This site, on a GAF domain-containing protein from Pseudomonadota, poses a problem of mixed chemistry. Nonpolar side chains lie among acids and amides on neighbouring helices, beside a turn flanked by tryptophan. A binder must cover the hydrophobic surface while accommodating the polar groups. All structures and binding changes described here are computed, not measured.

Target sequence: MPNLDQIANSIDQLLKQQPNKVQLAEYRDVFGKIAAAVDQLIGHKLFTLTVIHPTEAEVVRLYSSKEGDYALEDRKPILDTPWTEQVIAKMQPFSASNIDELKPIFPDYQKISDMGLGAAINLPVCWQGKCIGTMNLLNKEGLYQQPELKQILNCAQLVAPVFAAYRQLNCAEQASGA

Starting minibinder: MTEEQRDELFGFLRPFYRAGVSPDVLLRYIRYYLGDDSEEEVREIIQRLRESDDEDYREMGRELLEEFEA

Predicted starting complex, target first:
């Protein structure tokens, strides 16, 4: 069983620092521990953590297990889709076990398929009653049929205070840009 | 804090409590959730946990009170 206590303590140590002084490597270390815990529980071939920018108009990828394929800090607009309605607006998990289920939802489905992937789980990361980001898993087609989400939802919840800190720090950018 | 936000906070804390996260870390999460709110609000949250119908919340609340008053 993954050690949630050690992960929570690592997050606590990170959050004691002023957000603008936290090194990128410290974020990656914490997120890497969460990626490893989720891998032990259910398995993944690609794992990403994506925060909603405080503008509520964009997402930012803060962690990727495959940085060559999915780069960090790539700001992307949030599109109004059935997926964003389900996962972000309604705070409901999404899962799919084959590429045909992903094609109408993921614009990058061909890239996913080219990587040998075809199953996905997306979990909302929720804070103060709303989705502030997602934890995303991809694996080989045929996996994630009726996935057991309870324990990995606990891992997703560990990310929430870190995402909240990121959003708080970047609120000043939004006020400045107005 | 709304009742819905309090329920969210309690549900957030429970899995970490069950995993053995120490009371001082759980208190820092509570303070972080509240922002720079007063220690009076933290005490109120602890009291709500102690008065809960849920046994885990009551046990967590007792441990948090001991840490809070230490």
């Amino acid at each position: 069983m993954p050690n949630l206590d050690q992960i929570a303590n690592s997050i606590d140590q990170l959050l004691k620092q002023q957000p603008n002084k936290v090194q990128l490597a410290e974020y990656r270390d914490v997120f890497g521990k969460i990626a490893a815990a989720v891998d032990q529980l259910i398995g993944h071939k690609l794992f990403t953590l994506t925060v909603i920018h405080p503008t509520e108009a964009e997402v930012v990828r803060l962690y990727s297990s495959k940085e060559g394929d999915y780069a960090l800090e790539d700001r992307k607009p949030i599109l109004d889709t059935p997926w964003t309605e389900q996962v972000i607006a309604k705070m409901q998990p999404f899962s799919a076990s084959n590429i045909d289920e992903l094609k109408p939802i993921f614009p990058d489905y061909q890239k996913i398929s080219d990587m040998g992937l075809g199953a996905a789980i997306n979990l909302p990361v929720c804070w103060q009653g709303k989705c502030i980001g997602t934890m995303n898993l991809l694996n080989k087609e045929g996996l994630y049929q009726q996935p057991e989400l309870k324990q990995i939802l606990n891992c997703a919840q560990l990310v929430a205070p870190v995402f909240a800190a990121y959003r708080q720090l970047n609120c000043a950018e939004q006020a400045s840009g107005a | 804090m709304t009742e819905e936000q309090r329920d969210e906070l309690f549900g957030f804390l429970r899995p970490f409590y069950r995993a053995g996260v120490s009371p001082d870390v759980l208190l820092r999460y509570i303070r972080y959730y509240l922002g720079d709110d007063s220690e009076e609000e933290v005490r109120e949250i602890i009291q709500r946990l102690r008065e809960s119908d849920d046994e885990d919340y009551r046990e967590m609340g007792r441990e948090l009170l001991e840490e809070f008053e230490a």

## Design 1: Y32I

The predicted outcome of Y32I is a loss of affinity. Tyr32, in the binder's second helix, packs against target Trp127, Pro161 and Ala165 and hydrogen-bonds to the Ala165 backbone. The variant cannot be placed reliably, perhaps because isoleucine lacks both the ring and the hydroxyl.

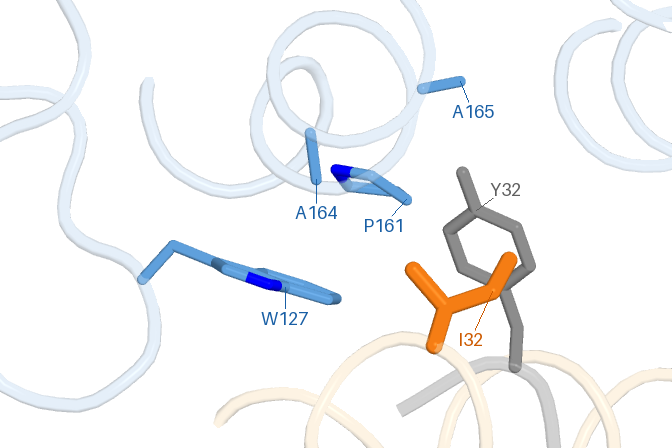
Y32I near target Trp127, Pro161 and Ala165, with the old side chain gray, the new one orange and target residues blue. Here and below, any dashes link polar atoms that lie close in one sampled model; some don't hold up in repeat predictions, and the text doesn't count them.

## Design 2: V21I

V21I is expected to impair complex formation. Val21, in the loop between the binder's first and second helices, rests on target Asp5. The variant's pose is uncertain, and the contacts do not explain why so conservative an edit is costly.

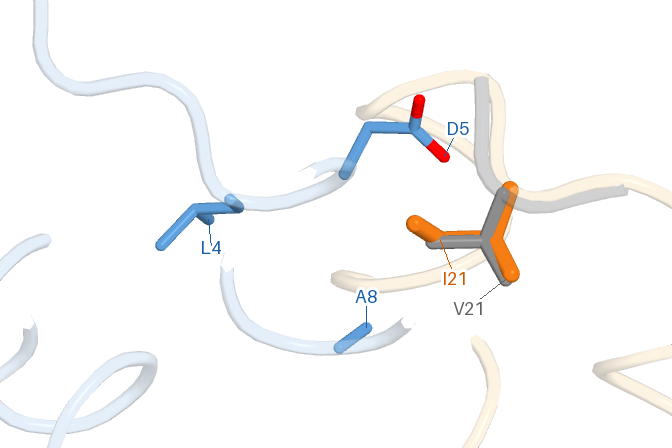
V21I overlaid on the earlier pose, near target Leu4, Asp5 and Ala8.

## Design 3: E8Q

Between the E8Q variant and the working design, the predicted better binder is the working design. Glu8, in the binder's first helix, lies against target Trp127 and Gln128 and hydrogen-bonds to the backbone of Gln128 and Gly129. Glutamine yields no dependable pose, suggesting that a carboxylate suits this turn better than an amide.

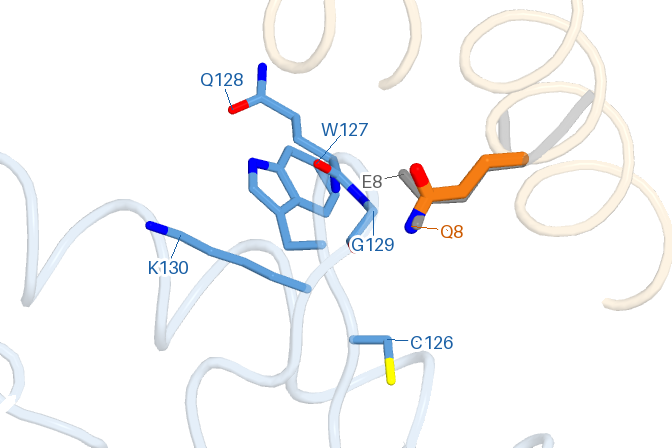
E8Q overlaid on the earlier pose, beside target Trp127, Gln128 and Gly129.

## Design 4: V21K

The V21K variant is modelled to engage the target about as strongly as the working design, which is retained. Lysine could in principle pair with target Asp5, valine's neighbour, but the pose is too uncertain to support a salt bridge.

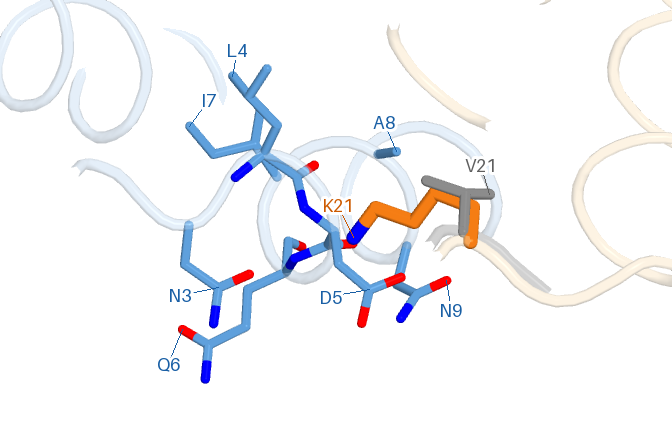
V21K overlaid on the earlier pose, near target Leu4, Asp5 and Ala8.

## Design 5: Y33T

Against the working design, Y33T is computed to be worse. Tyr33, in the binder's second helix, covers target Trp127 and Gln128, and its backbone hydrogen-bonds to Gln128. Threonine is probably too short to replace that packing, and no clear pose emerges.

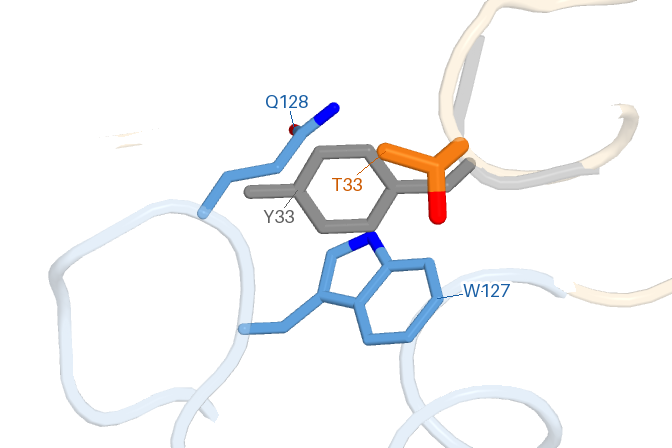
Y33T overlaid on the earlier pose, beside target Trp127 and Gln128.

## Design 6: E8Y

For E8Y, the prediction is lower affinity. The binder's position becomes uncertain. A bulky, neutral ring may be a poor substitute for the carboxylate facing the target backbone at Gln128 and Gly129.

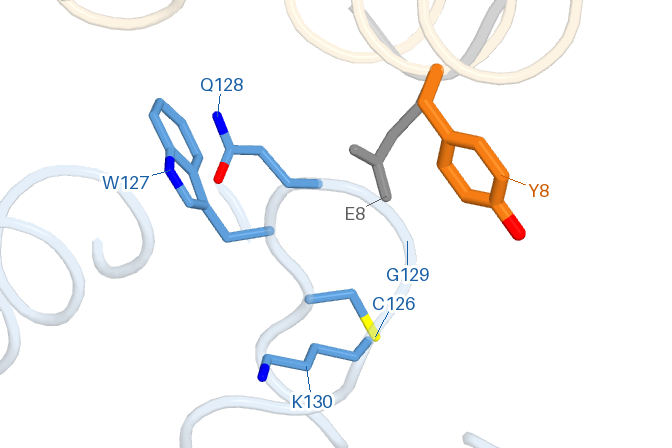
E8Y overlaid on the earlier pose, beside target Cys126 to Lys130.

## Design 7: F16E

The expected consequence of F16E is weaker complex formation. Phe16, in the binder's first helix, sits against target Ala8 and Leu158. The variant has no reliable pose, plausibly because burying a charge against these nonpolar residues is costly.

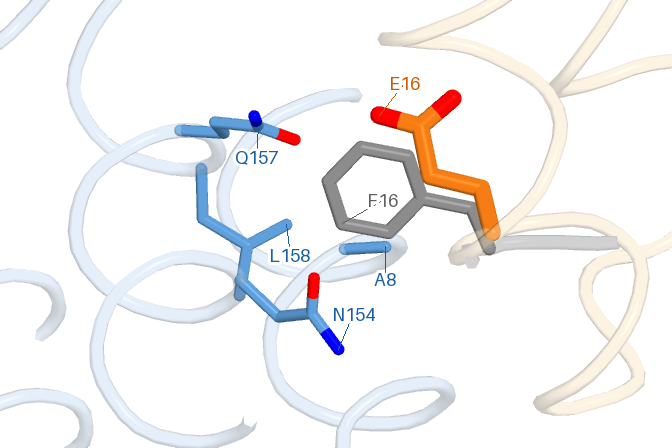
F16E overlaid on the earlier pose, near target Ala8 and Leu158.

## Design 8: Y29N

Of the Y29N variant and the working design, the latter is predicted to bind better. Tyr29, in the binder's second helix, packs on target Ile11 and hydrogen-bonds to the Ala8 backbone. Asparagine likely lacks the reach for either role, and the pose is unresolved.

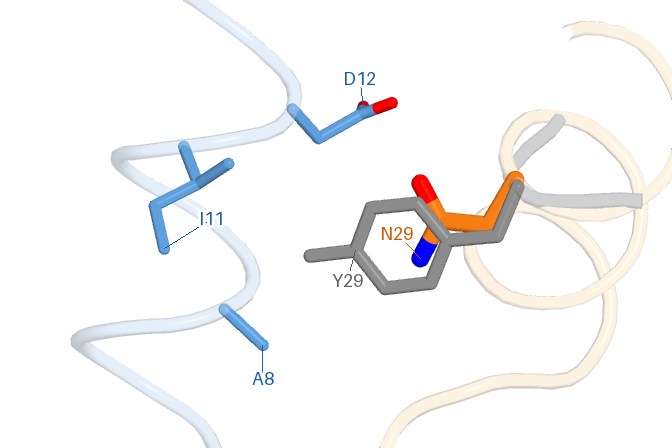
Y29N overlaid on the earlier pose, near target Ala8, Ile11 and Asp12.

## Design 9: G20W

The G20W variant is modelled to engage the target far more strongly and becomes the working design. Gly20, in the binder's loop, only grazes target Asp5, whereas tryptophan packs against target Met1 and Leu41. The indole plausibly covers hydrophobic surface that glycine cannot reach.

The pose also shifts, which may contribute. Binder Pro15 gains packing on target Leu153 and Gln157. Binder Glu8 now rests on target Gly129, giving up its Trp127 contact and its hydrogen bonds to the turn, so these appear dispensable in this pose.

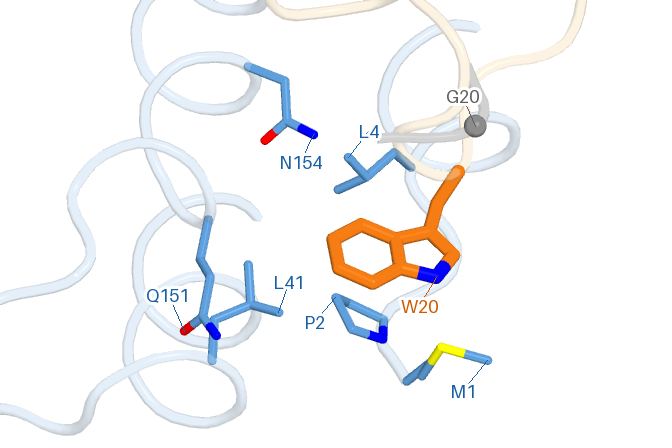
G20W near target Met1, Leu4 and Leu41, with the old binder overlaid on the new pose.

## Design 10: Y33Q

Relative to the working design, Y33Q is computed to be much worse. Glutamine keeps tyrosine's contact with target Trp127 and its backbone hydrogen bond to Gln128. It adds a bond to the Gln128 backbone but stops packing on that residue. Elsewhere, binder Phe12 leaves target Trp127 and binder Pro15 leaves target Gln157, while hydrogen bonding to target Asn154 passes from the backbone of binder Ala19 to that of Pro15. As with threonine, polar groups seem unable to replace the ring.

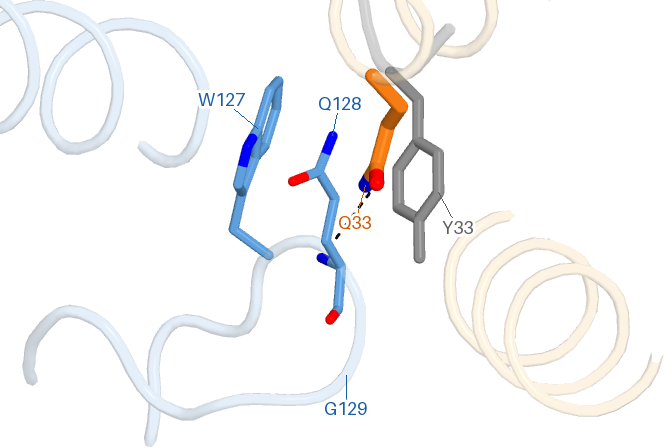
Y33Q beside target Trp127, Gln128 and Gly129.

## Design 11: P15L

The predicted outcome of P15L is a large loss of affinity. Pro15, in the binder's first helix, fits against target Leu153 and Gln157. Leucine leaves the pose undetermined; a bulkier hydrophobic side chain may crowd this partly polar surface.

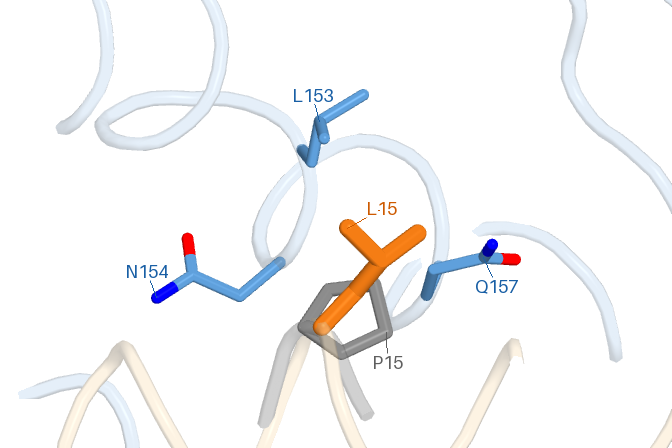
P15L overlaid on the earlier pose, beside target Leu153, Asn154 and Gln157.

## Design 12: E8I, F16M, Y33V

Together, E8I, F16M and Y33V are expected to impair complex formation severely. In the working design, Glu8 meets target Gly129, Phe16 meets target Asn154, Gln157 and Leu158, and Tyr33 meets target Trp127 and Gln128. The edits remove a charge and both rings, and no credible pose remains. Their individual effects cannot be separated.

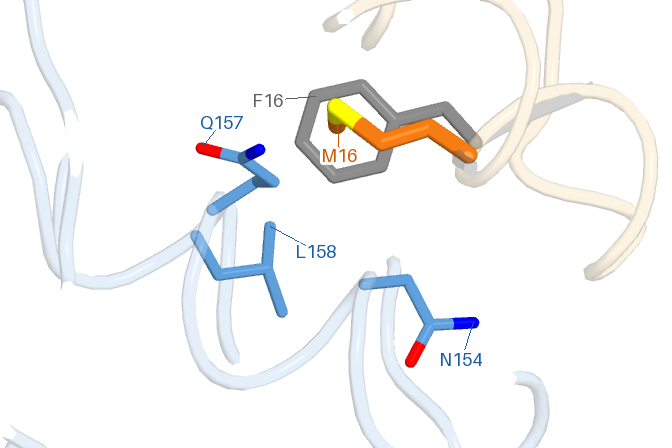
F16M overlaid on the earlier pose, beside target Asn154, Gln157 and Leu158.

## Design 13: P15M, F16Q, R28S

Between the P15M, F16Q, R28S variant and the working design, predictions strongly favor the working design. Binder Pro15 and Phe16 pack along the target helix bearing Gln157. Arg28, in the binder's second helix, hydrogen-bonds to target Asn9 and the Ala8 backbone and lies against Asp12. The variant cannot be positioned with confidence. Altered packing and serine's short reach could both contribute.

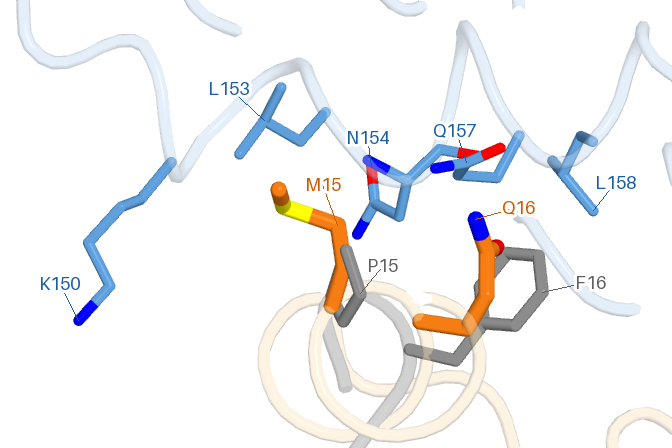
P15M and F16Q overlaid on the earlier pose, near target Leu153, Asn154, Gln157 and Leu158.

## Design 14: V21L

The V21L variant is modelled to bind far less strongly than the working design. Valine packs on target Leu4, but leucine finds no stable partner. The pose shifts, separating binder Pro15 from target Leu153 and binder Trp20 from target Met1, and breaking the backbone hydrogen bond from binder Ala19 to target Asn154. The penalty may reflect this wider rearrangement.

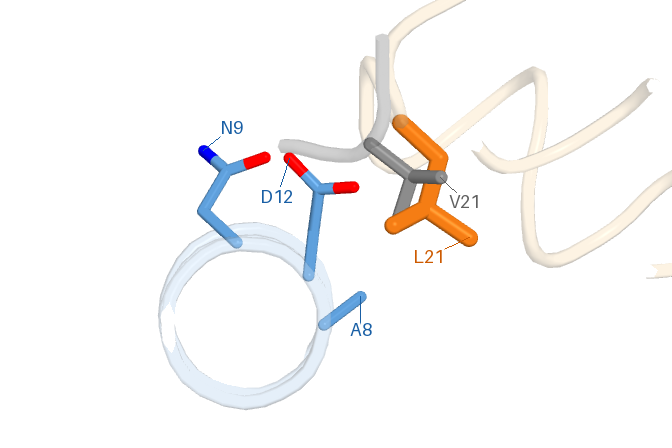
V21L near target Ala8, Asn9 and Asp12, with the old binder overlaid on the new pose.

## Design 15: P15N, R18Q, V21L

Against the working design, the combination of P15N, R18Q and V21L is computed to be better, and it is carried forward. Binder Asn15 replaces proline's packing with a hydrogen bond to target Gln157, a natural pairing of amides. In the same helix, Arg18 has no lasting contact, and Gln18 only brushes target Lys150. Binder Leu21 packs on target Leu4, as valine does, and also on Asp5.

Elsewhere, binder Gln5 packs on target Gln128 and bonds to its backbone, and binder Glu8 moves its packing from target Gly129 to Trp127. Binder Ala19 loses its bond to target Asn154, and binder Trp20 leaves target Met1. No single edit earns the credit, although V21L's cost on its own suggests that its effect depends on the accompanying edits.

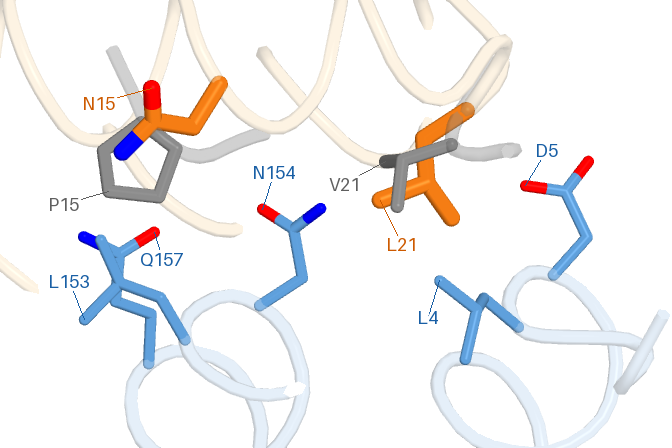
P15N and V21L beside target Leu4, Asp5, Leu153, Asn154 and Gln157.

## What the predictions favor

The best design overall carries P15N, R18Q, G20W and V21L. It has a confidently modelled interface and is predicted to bind far better than the starting design.

Final sequence: MTEEQRDELFGFLRNFYQAWLSPDVLLRYIRYYLGDDSEEEVREIIQRLRESDDEDYREMGRELLEEFEA

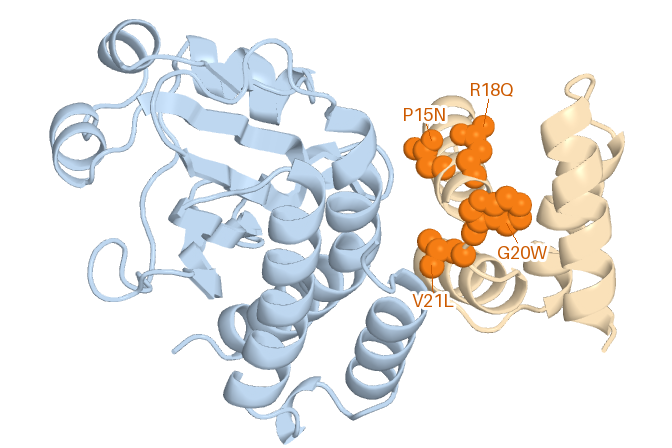
The final complex, with the target pale blue, the binder pale orange and side chains that differ from the start as orange spheres.

The predictions favor an aromatic core, with binder Phe12, Phe16, Tyr29, Tyr32 and Tyr33 spread across target Trp127, Gln157, Leu158 and Pro161. Polar partners surround it: binder Gln5 and Glu8 at the target's Gln128 turn, binder Ser22 at target Asp5, and binder Arg28 in a salt bridge with target Asp12. Phe12, Gln5 and Ser22 are never edited, and Arg28 only in combination, so their support is mainly structural.

Tryptophan at binder position 20 gives the only predicted gain from a single edit, although it is not among the final design's main contacts. Position 15 appears to suit proline or, in combination, asparagine, while position 21 depends on context. The predictions argue against replacing Glu8 with a neutral residue, putting a bulky hydrophobic side chain at 15, or trading the rings at 16, 29, 32 and 33 for smaller or polar groups.